A phenylalanine, set in a helix just after a loop glycine, was the most distinctive residue of this site on a nitroreductase domain-containing protein. The binder was a nanobody, numbered here sequentially along its chain. All structures and outcomes below are model predictions, plausible but unverified by experiment.

Target sequence: MSIAEATSPRTADTSTPLMPTLAERWSPRAFDGDAVIDETKLTAALEAARWSPSANNSQPWRFIVARRGSAAFEAIAAQLVGFNQLWAGAASVLVAAVAETADAEGKEHPWATYDVGQAVAHLIVQAHYDGLHTHQMGGFDAAGLSAAFDLEKRFLPVSVTAIGTLGDAGTLPEALRERELAPRTRNTLDSLLLANG

Starting nanobody: QVQLQESGGGLVQAGSSLRLACAATGSTSSIRFIGWYRQAPGKQRGMVAIILSDGEIFYADSVKGRFTISRDNAKNTVYLQMNSLKPEDTATYYCHAFGPELVGGYVVSAAYWGQGTQVTVSS

Predicted starting complex, target first:
Amino acid sequence: MSIAEATSPRTADTSTPLMPTLAERWSPRAFDGDAVIDETKLTAALEAARWSPSANNSQPWRFIVARRGSAAFEAIAAQLVGFNQLWAGAASVLVAAVAETADAEGKEHPWATYDVGQAVAHLIVQAHYDGLHTHQMGGFDAAGLSAAFDLEKRFLPVSVTAIGTLGDAGTLPEALRERELAPRTRNTLDSLLLANG
Amino acid sequence: QVQLQESGGGLVQAGSSLRLACAATGSTSSIRFIGWYRQAPGKQRGMVAIILSDGEIFYADSVKGRFTISRDNAKNTVYLQMNSLKPEDTATYYCHAFGPELVGGYVVSAAYWGQGTQVTVSS
């Protein structure tokens, strides 16, 4: 299979035009295992997360940013489970997104995990705008990750995001190649509206 | 909370078979996948075989055709039939389950591990 075939863009099939970044963003598993992260682009993605809205401006997101080859990367990778263990090691960076469920004084942040989800979504959009690719995962051992980084109990790991350069689907284990190449689908817009006043 | 207990490990000659069993108890209805991982000395834990909640089964390339994972829902037990064992299959084998858990009102990614059972394959 040629490189050109493996790197073809994947544009969302939408009823109305979207801005290119949102139409084109998807979650690949094949990453170029030799690509070194562009630090300016990584910083921009983290800045996008930092400027996300939050309940009462509580900013309850914390990030563990780990570059391939580092002890932190190995520590996060060791907590990945299921299919994630088979491919995520080829990413340039793994980012663990952690919710601060209460501040240092014990004031609770009941929307913390919701706010973290928004921050990661902004991170993902910015990363793709700059030509990176990402894949957000829930398949990891949250207790293991907390232990590996000695997190206080008020910090709750929410997700792990792989960031890197798009790679060739042919590098994936057979079980994952078909998933990488499958058409992108969504439920119809109408089916998602519980009301449309 | 899910509790996992393995059995069936041992010392065998290359070419032999073993059958591992993993009994699952607790809140097993929330499990998204369950299966077997193994760890040889000096290596990271790696997937051997898993069953997803929809029944789909996946194997590591190194064990395809030799190992078979199965589930007995009446006993809440998952089995790993290991045929044509090789010295490189020597490892501690862990039962592993994964699924969401509600902790203090938050959904947490929860991984569960058994204590492990040793499989040693001599040449």

The phenylalanine, target F83, lay against CDR2. The nanobody's framework hydrogen-bonded to target G82 and Q85, while CDR3 stretched from target V81 to L156. This design served as the current lead, and each mutant was built on and compared with the lead of the moment.

The first mutant combined three CDR3 replacements, V103R, V108Y and S109M, and was predicted to underperform the current lead. Binder S109 had hydrogen-bonded to the backbone of target G138 and paired its own backbone with A142, whereas methionine only grazed that region. Binder Y108 added target A142 to valine's contact with L156, and position 103 remained free. The lost bonds may have mattered, but no replacement was isolated.

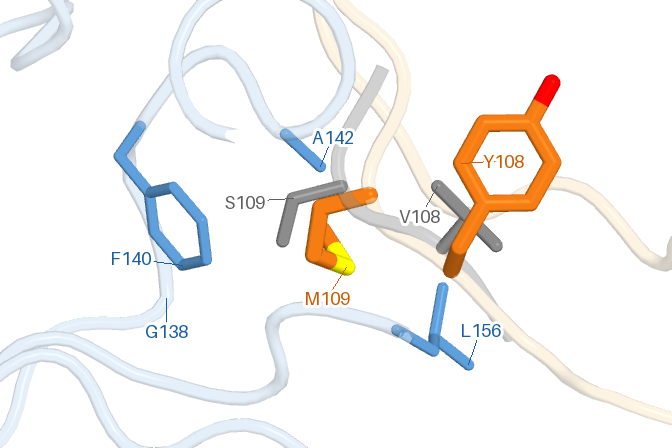
S109M and V108Y near target G138, F140, A142 and L156, with old side chains gray, new ones orange and target residues blue. Throughout, dashed lines are the polar contacts of just the one model drawn; only those that persist from model to model count as bonds in the text.

With F33Y in CDR1, I50P in CDR2, and F98L and Y106W in CDR3, predicted affinity trailed the current lead by far. No reliable bound arrangement emerged. Originally, binder F33 and F98 had met target V81, I50 had met F83, and Y106 had rested against T101, T113 and L156 while bonding to the H109 backbone. Proline can disrupt a strand and tryptophan needs room, but the cause remained unresolved.

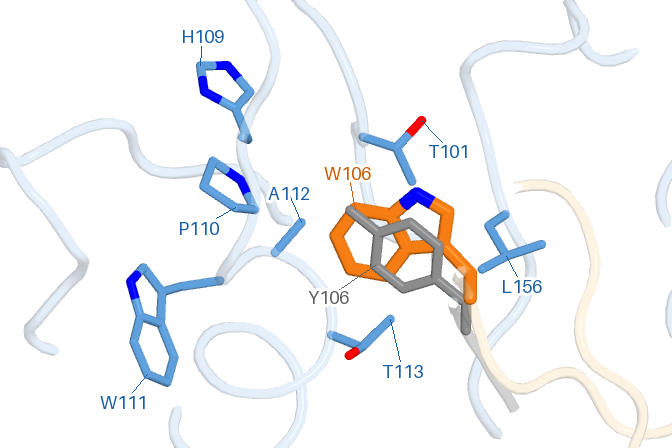
Y106W among target T101, H109, P110, T113 and L156.

The CDR3 pair Y106H and A111S appeared neutral for predicted binding, and the lead was kept. Binder H106 preserved tyrosine's packing, added target P110, and exchanged the hydrogen bond to H109 for one to T113. Binder S111 touched target D141 as alanine had. A smaller polar ring evidently could stand in for tyrosine.

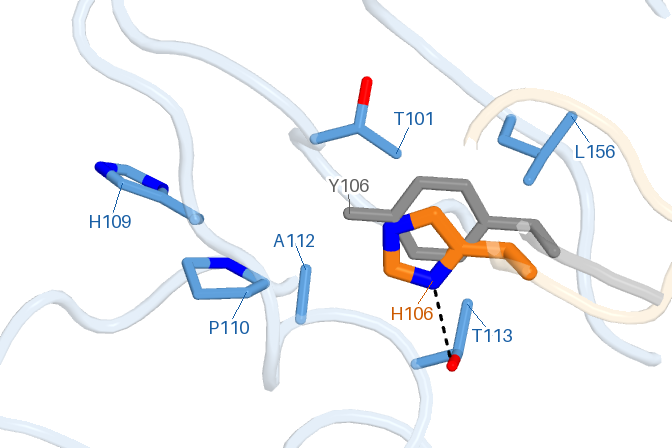
Y106H beside target T101, H109, P110, T113 and L156.

A mutant carrying V107P and S109M, both in CDR3, was expected to bind less well than the current lead. Its position on the target was uncertain. Binder V107 had made no lasting contact, so constraining the loop with proline or removing serine's hydrogen bonding could have been responsible.

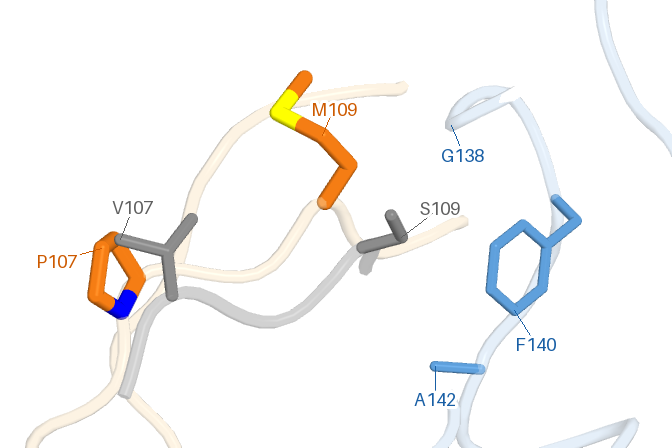
S109M and V107P with target G138, F140 and A142.

The computed affinity conferred by V103R, Y106H and A111S roughly equaled that of the current lead, which stayed in place. Binder H106 again bonded to target T113, and R103 found no steady partner. Since the other two replacements had already been tested together, arginine seemed to add little in this background.

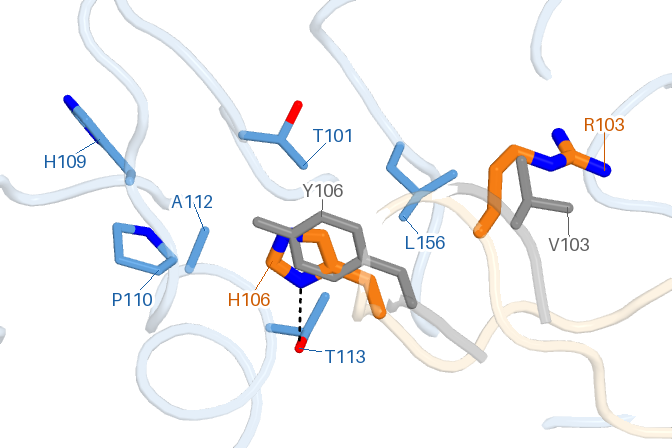
Y106H and V103R with target T101, H109, P110, T113 and L156.

F33E in CDR1, together with S109M in CDR3, was predicted to help binding, and this mutant became the current lead. The contacts did not explain the gain. Binder E33 gave up phenylalanine's packing against target V81 and G82, M109 lost serine's hydrogen bonds, and framework Q44 newly met target A78. Because S109M had also appeared in weaker mutants, its effect probably depended on its companions.

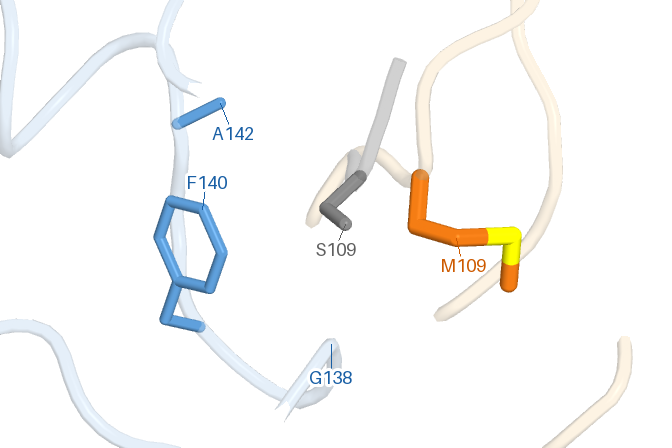
S109M next to target G138, F140 and A142.

With F58L in CDR2 and Y106H and V107P in CDR3, the binder was expected to track the current lead closely and was not adopted. Binder L58 held on to target F83 but traded A175 for L86, suggesting that an aliphatic side chain could serve this hydrophobic patch. Binder H106 retained its packing without the bond to target H109, and P107 stayed clear of the target.

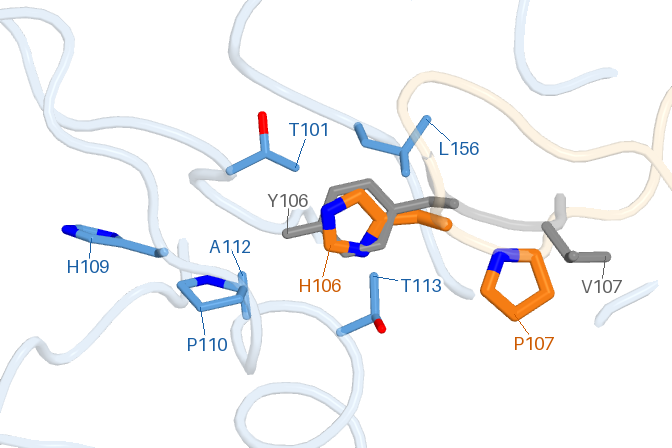
Y106H and V107P with target T101, H109, P110, T113 and L156.

F58L and Y106H without the proline also gave a predicted affinity level with the unchanged lead. Binder L58 now met only target F83, and H106 only T113 and L156. Comparison with the preceding mutant suggested that V107P made little difference here.

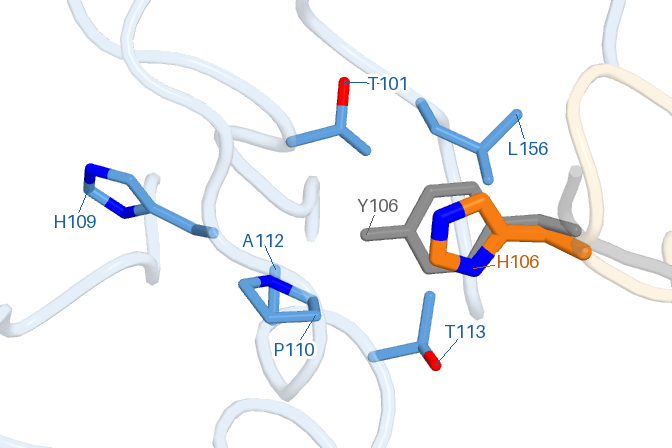
Y106H near target T101, H109, P110, T113 and L156.

The CDR3 replacements F98N and Y106Q seemed to hurt predicted binding severely. The model could not place this mutant with confidence. Both exchanged an aromatic ring for a smaller amide, which would be expected to cover less of target V81 and G139 in the first case, and of T101, T113 and L156 in the second. Their separate costs were unknown.

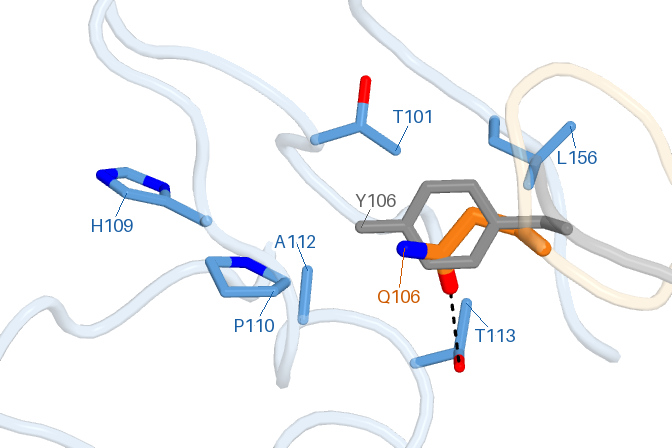
Y106Q among target T101, H109, P110, T113 and L156.

With V103R, Y106H, V108Y and A111S all in CDR3, the binder was predicted to outbind the current lead, and it took over that role. Where valine had only brushed target L156, binder R103 reached the K153 backbone with a hydrogen bond. Binder H106 gained target P110 and bonded to T113, Y108 spanned A142 and L156, and S111 stayed against D141. The same set without V108Y had been neutral on the starting design, so the tyrosine, the new background or both may have made the difference.

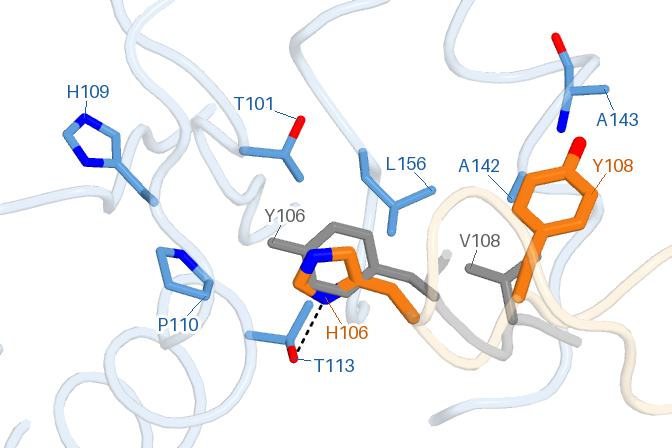
Y106H and V108Y with target T101, P110, T113, A142 and L156.

The predicted affinity conferred by G99L, L102R and V107P in CDR3 far exceeded that of the current lead, and all three were carried forward. Direct contacts offered little explanation: binder positions 99 and 102 had no stable partner before or after, and position 107 still only skimmed target L156. Binder R103, however, now lay against L156. Removing a glycine and adding a proline both restrict a backbone, so the loop may have been better held in its bound shape.

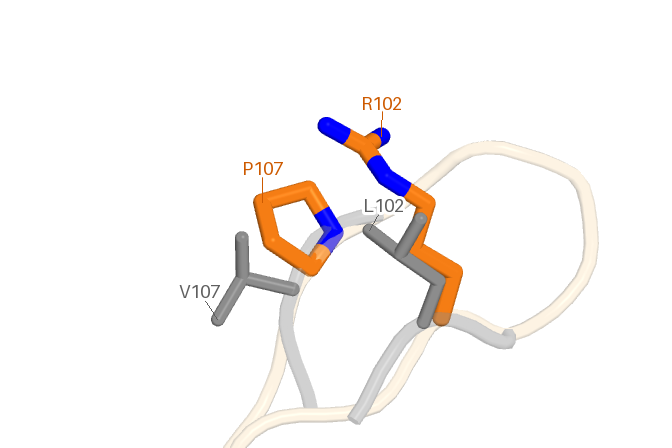
V107P and L102R, with no target residue close enough to be drawn.

F58N in CDR2 with Y108W in CDR3 appeared to weaken predicted binding, and the mutant was set aside. Binder N58 kept target F83 but lost phenylalanine's contact with R179. Binder W108 reached target A142 and A143 as well as L156, yet R103 lost a hydrogen bond it had been making to the target F155 backbone. The larger ring may have shifted the loop, or the amide may have suited the F83 patch poorly.

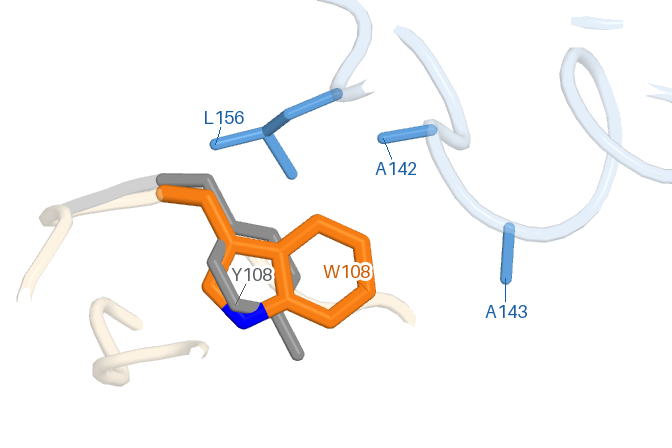
Y108W beside target A142, A143 and L156.

Carrying P107L, Y108D and S111I in CDR3, the binder was expected to fall far short of the current lead. Binder positions 107 and 108 both lost touch with target L156, a poor partner for a charged aspartate, while I111 still met D141. The framework also shifted: binder Y37 and R45 lost contacts with target Q85, and new bonds from E33 to the target G82 and F83 backbone apparently did not compensate.

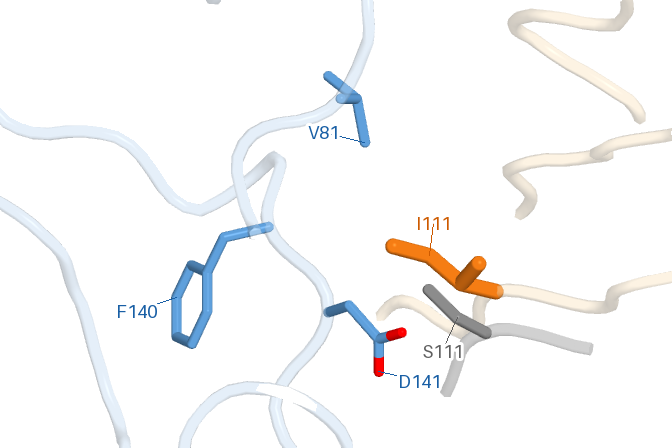
S111I with target V81, F140 and D141.

With R103V, H106Y and S111I in CDR3, computed affinity dropped far below that of the current lead. No trustworthy complex was obtained. Valine could not reproduce arginine's side-chain hydrogen bonds to the target K153 and F155 backbone, and isoleucine put hydrophobic bulk where serine had met target D141. Tyrosine at binder position 106 had served earlier leads, making it a less obvious suspect.

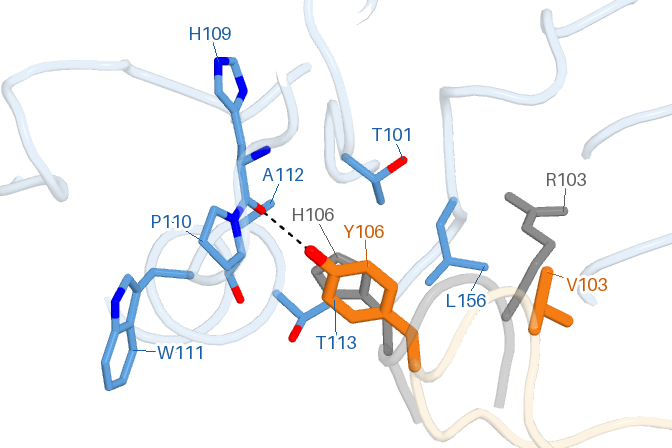
H106Y and R103V with target T101, H109, P110, T113 and L156.

The CDR3 pair H96Y and H106S was predicted to hurt binding greatly. Binder Y96 touched target V81 as histidine had, but S106 scarcely reached T113 and abandoned T101, P110 and L156. Binder F98 also lost target F140. Serine was probably too small for the space the ring had filled, although H96Y could have contributed.

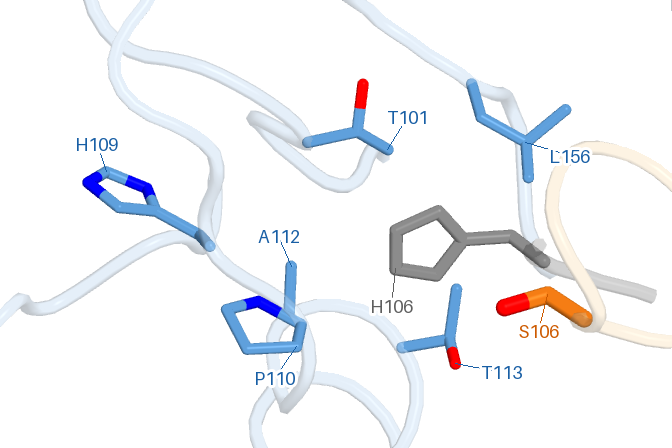
H106S near target T101, H109, P110, T113 and L156.

A mutant with E56T in CDR2 and F98L, R103V and H106F in CDR3 was expected to bind far more weakly than the current lead. Binder T56 could not maintain glutamate's salt bridge to target R179, and L98 kept V81 but lost G139 and F140. Binder V103 detached, F106 made only slight contact with target T113, and Y37 and R45 lost their hold on Q85. Phenylalanine lacks the polar groups of histidine and tyrosine, but the damage was too widespread to assign to one replacement.

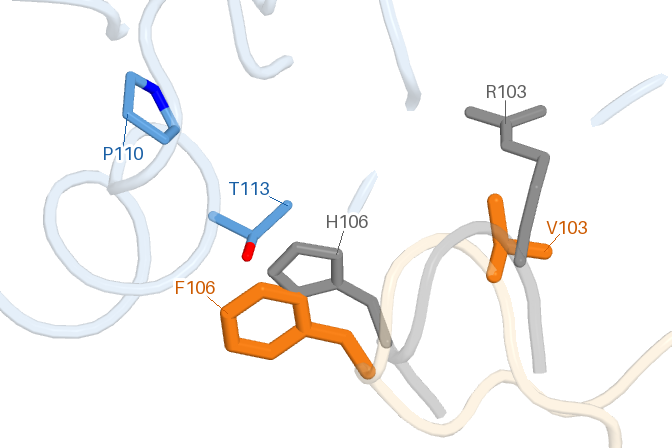
H106F and R103V near target P110 and T113, with the old binder laid onto the new pose.

The best design overall was the lead established by G99L, L102R and V107P, which also carried F33E, V103R, Y106H, V108Y, S109M and A111S. It was predicted to bind far better than the starting nanobody, with a confidently modelled interface.

Final nanobody: QVQLQESGGGLVQAGSSLRLACAATGSTSSIREIGWYRQAPGKQRGMVAIILSDGEIFYADSVKGRFTISRDNAKNTVYLQMNSLKPEDTATYYCHAFLPERRGGHPYMASYWGQGTQVTVSS

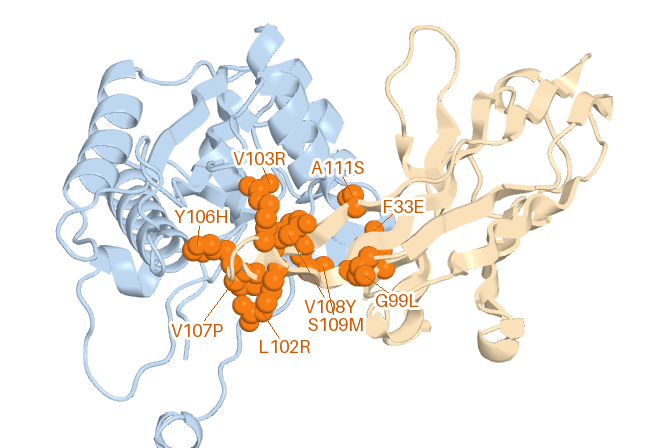
The whole final complex, with the target pale blue, the binder pale orange and side chains that differ from the start as orange spheres.

Taken together, the predictions favored a binder that secured both ends of the site. At one end, binder Y37, R45 and M47 hydrogen-bonded to target G82 and Q85, a hydrophobic side chain at position 58 covered F83, and acidic E56 paired with R179. In the middle, binder H96 and aromatic F98 met target V81, with F98 extending to G139 and F140, while small S111 and framework W113 met D141. At the other end, the predictions favored a polar ring, histidine or tyrosine, at binder position 106 against target T101, T113 and L156. In the later leads they also favored Y108 against target L156 and R103 at the K153 and F155 backbone, supported by the combination of L99, R102 and P107.

The predictions disfavored mutants with smaller side chains at binder position 98, no ring at 106, aspartate at 108, isoleucine at 111 or a reversal of R103. Each of these came with other replacements, so they marked risks whose individual costs remained uncertain.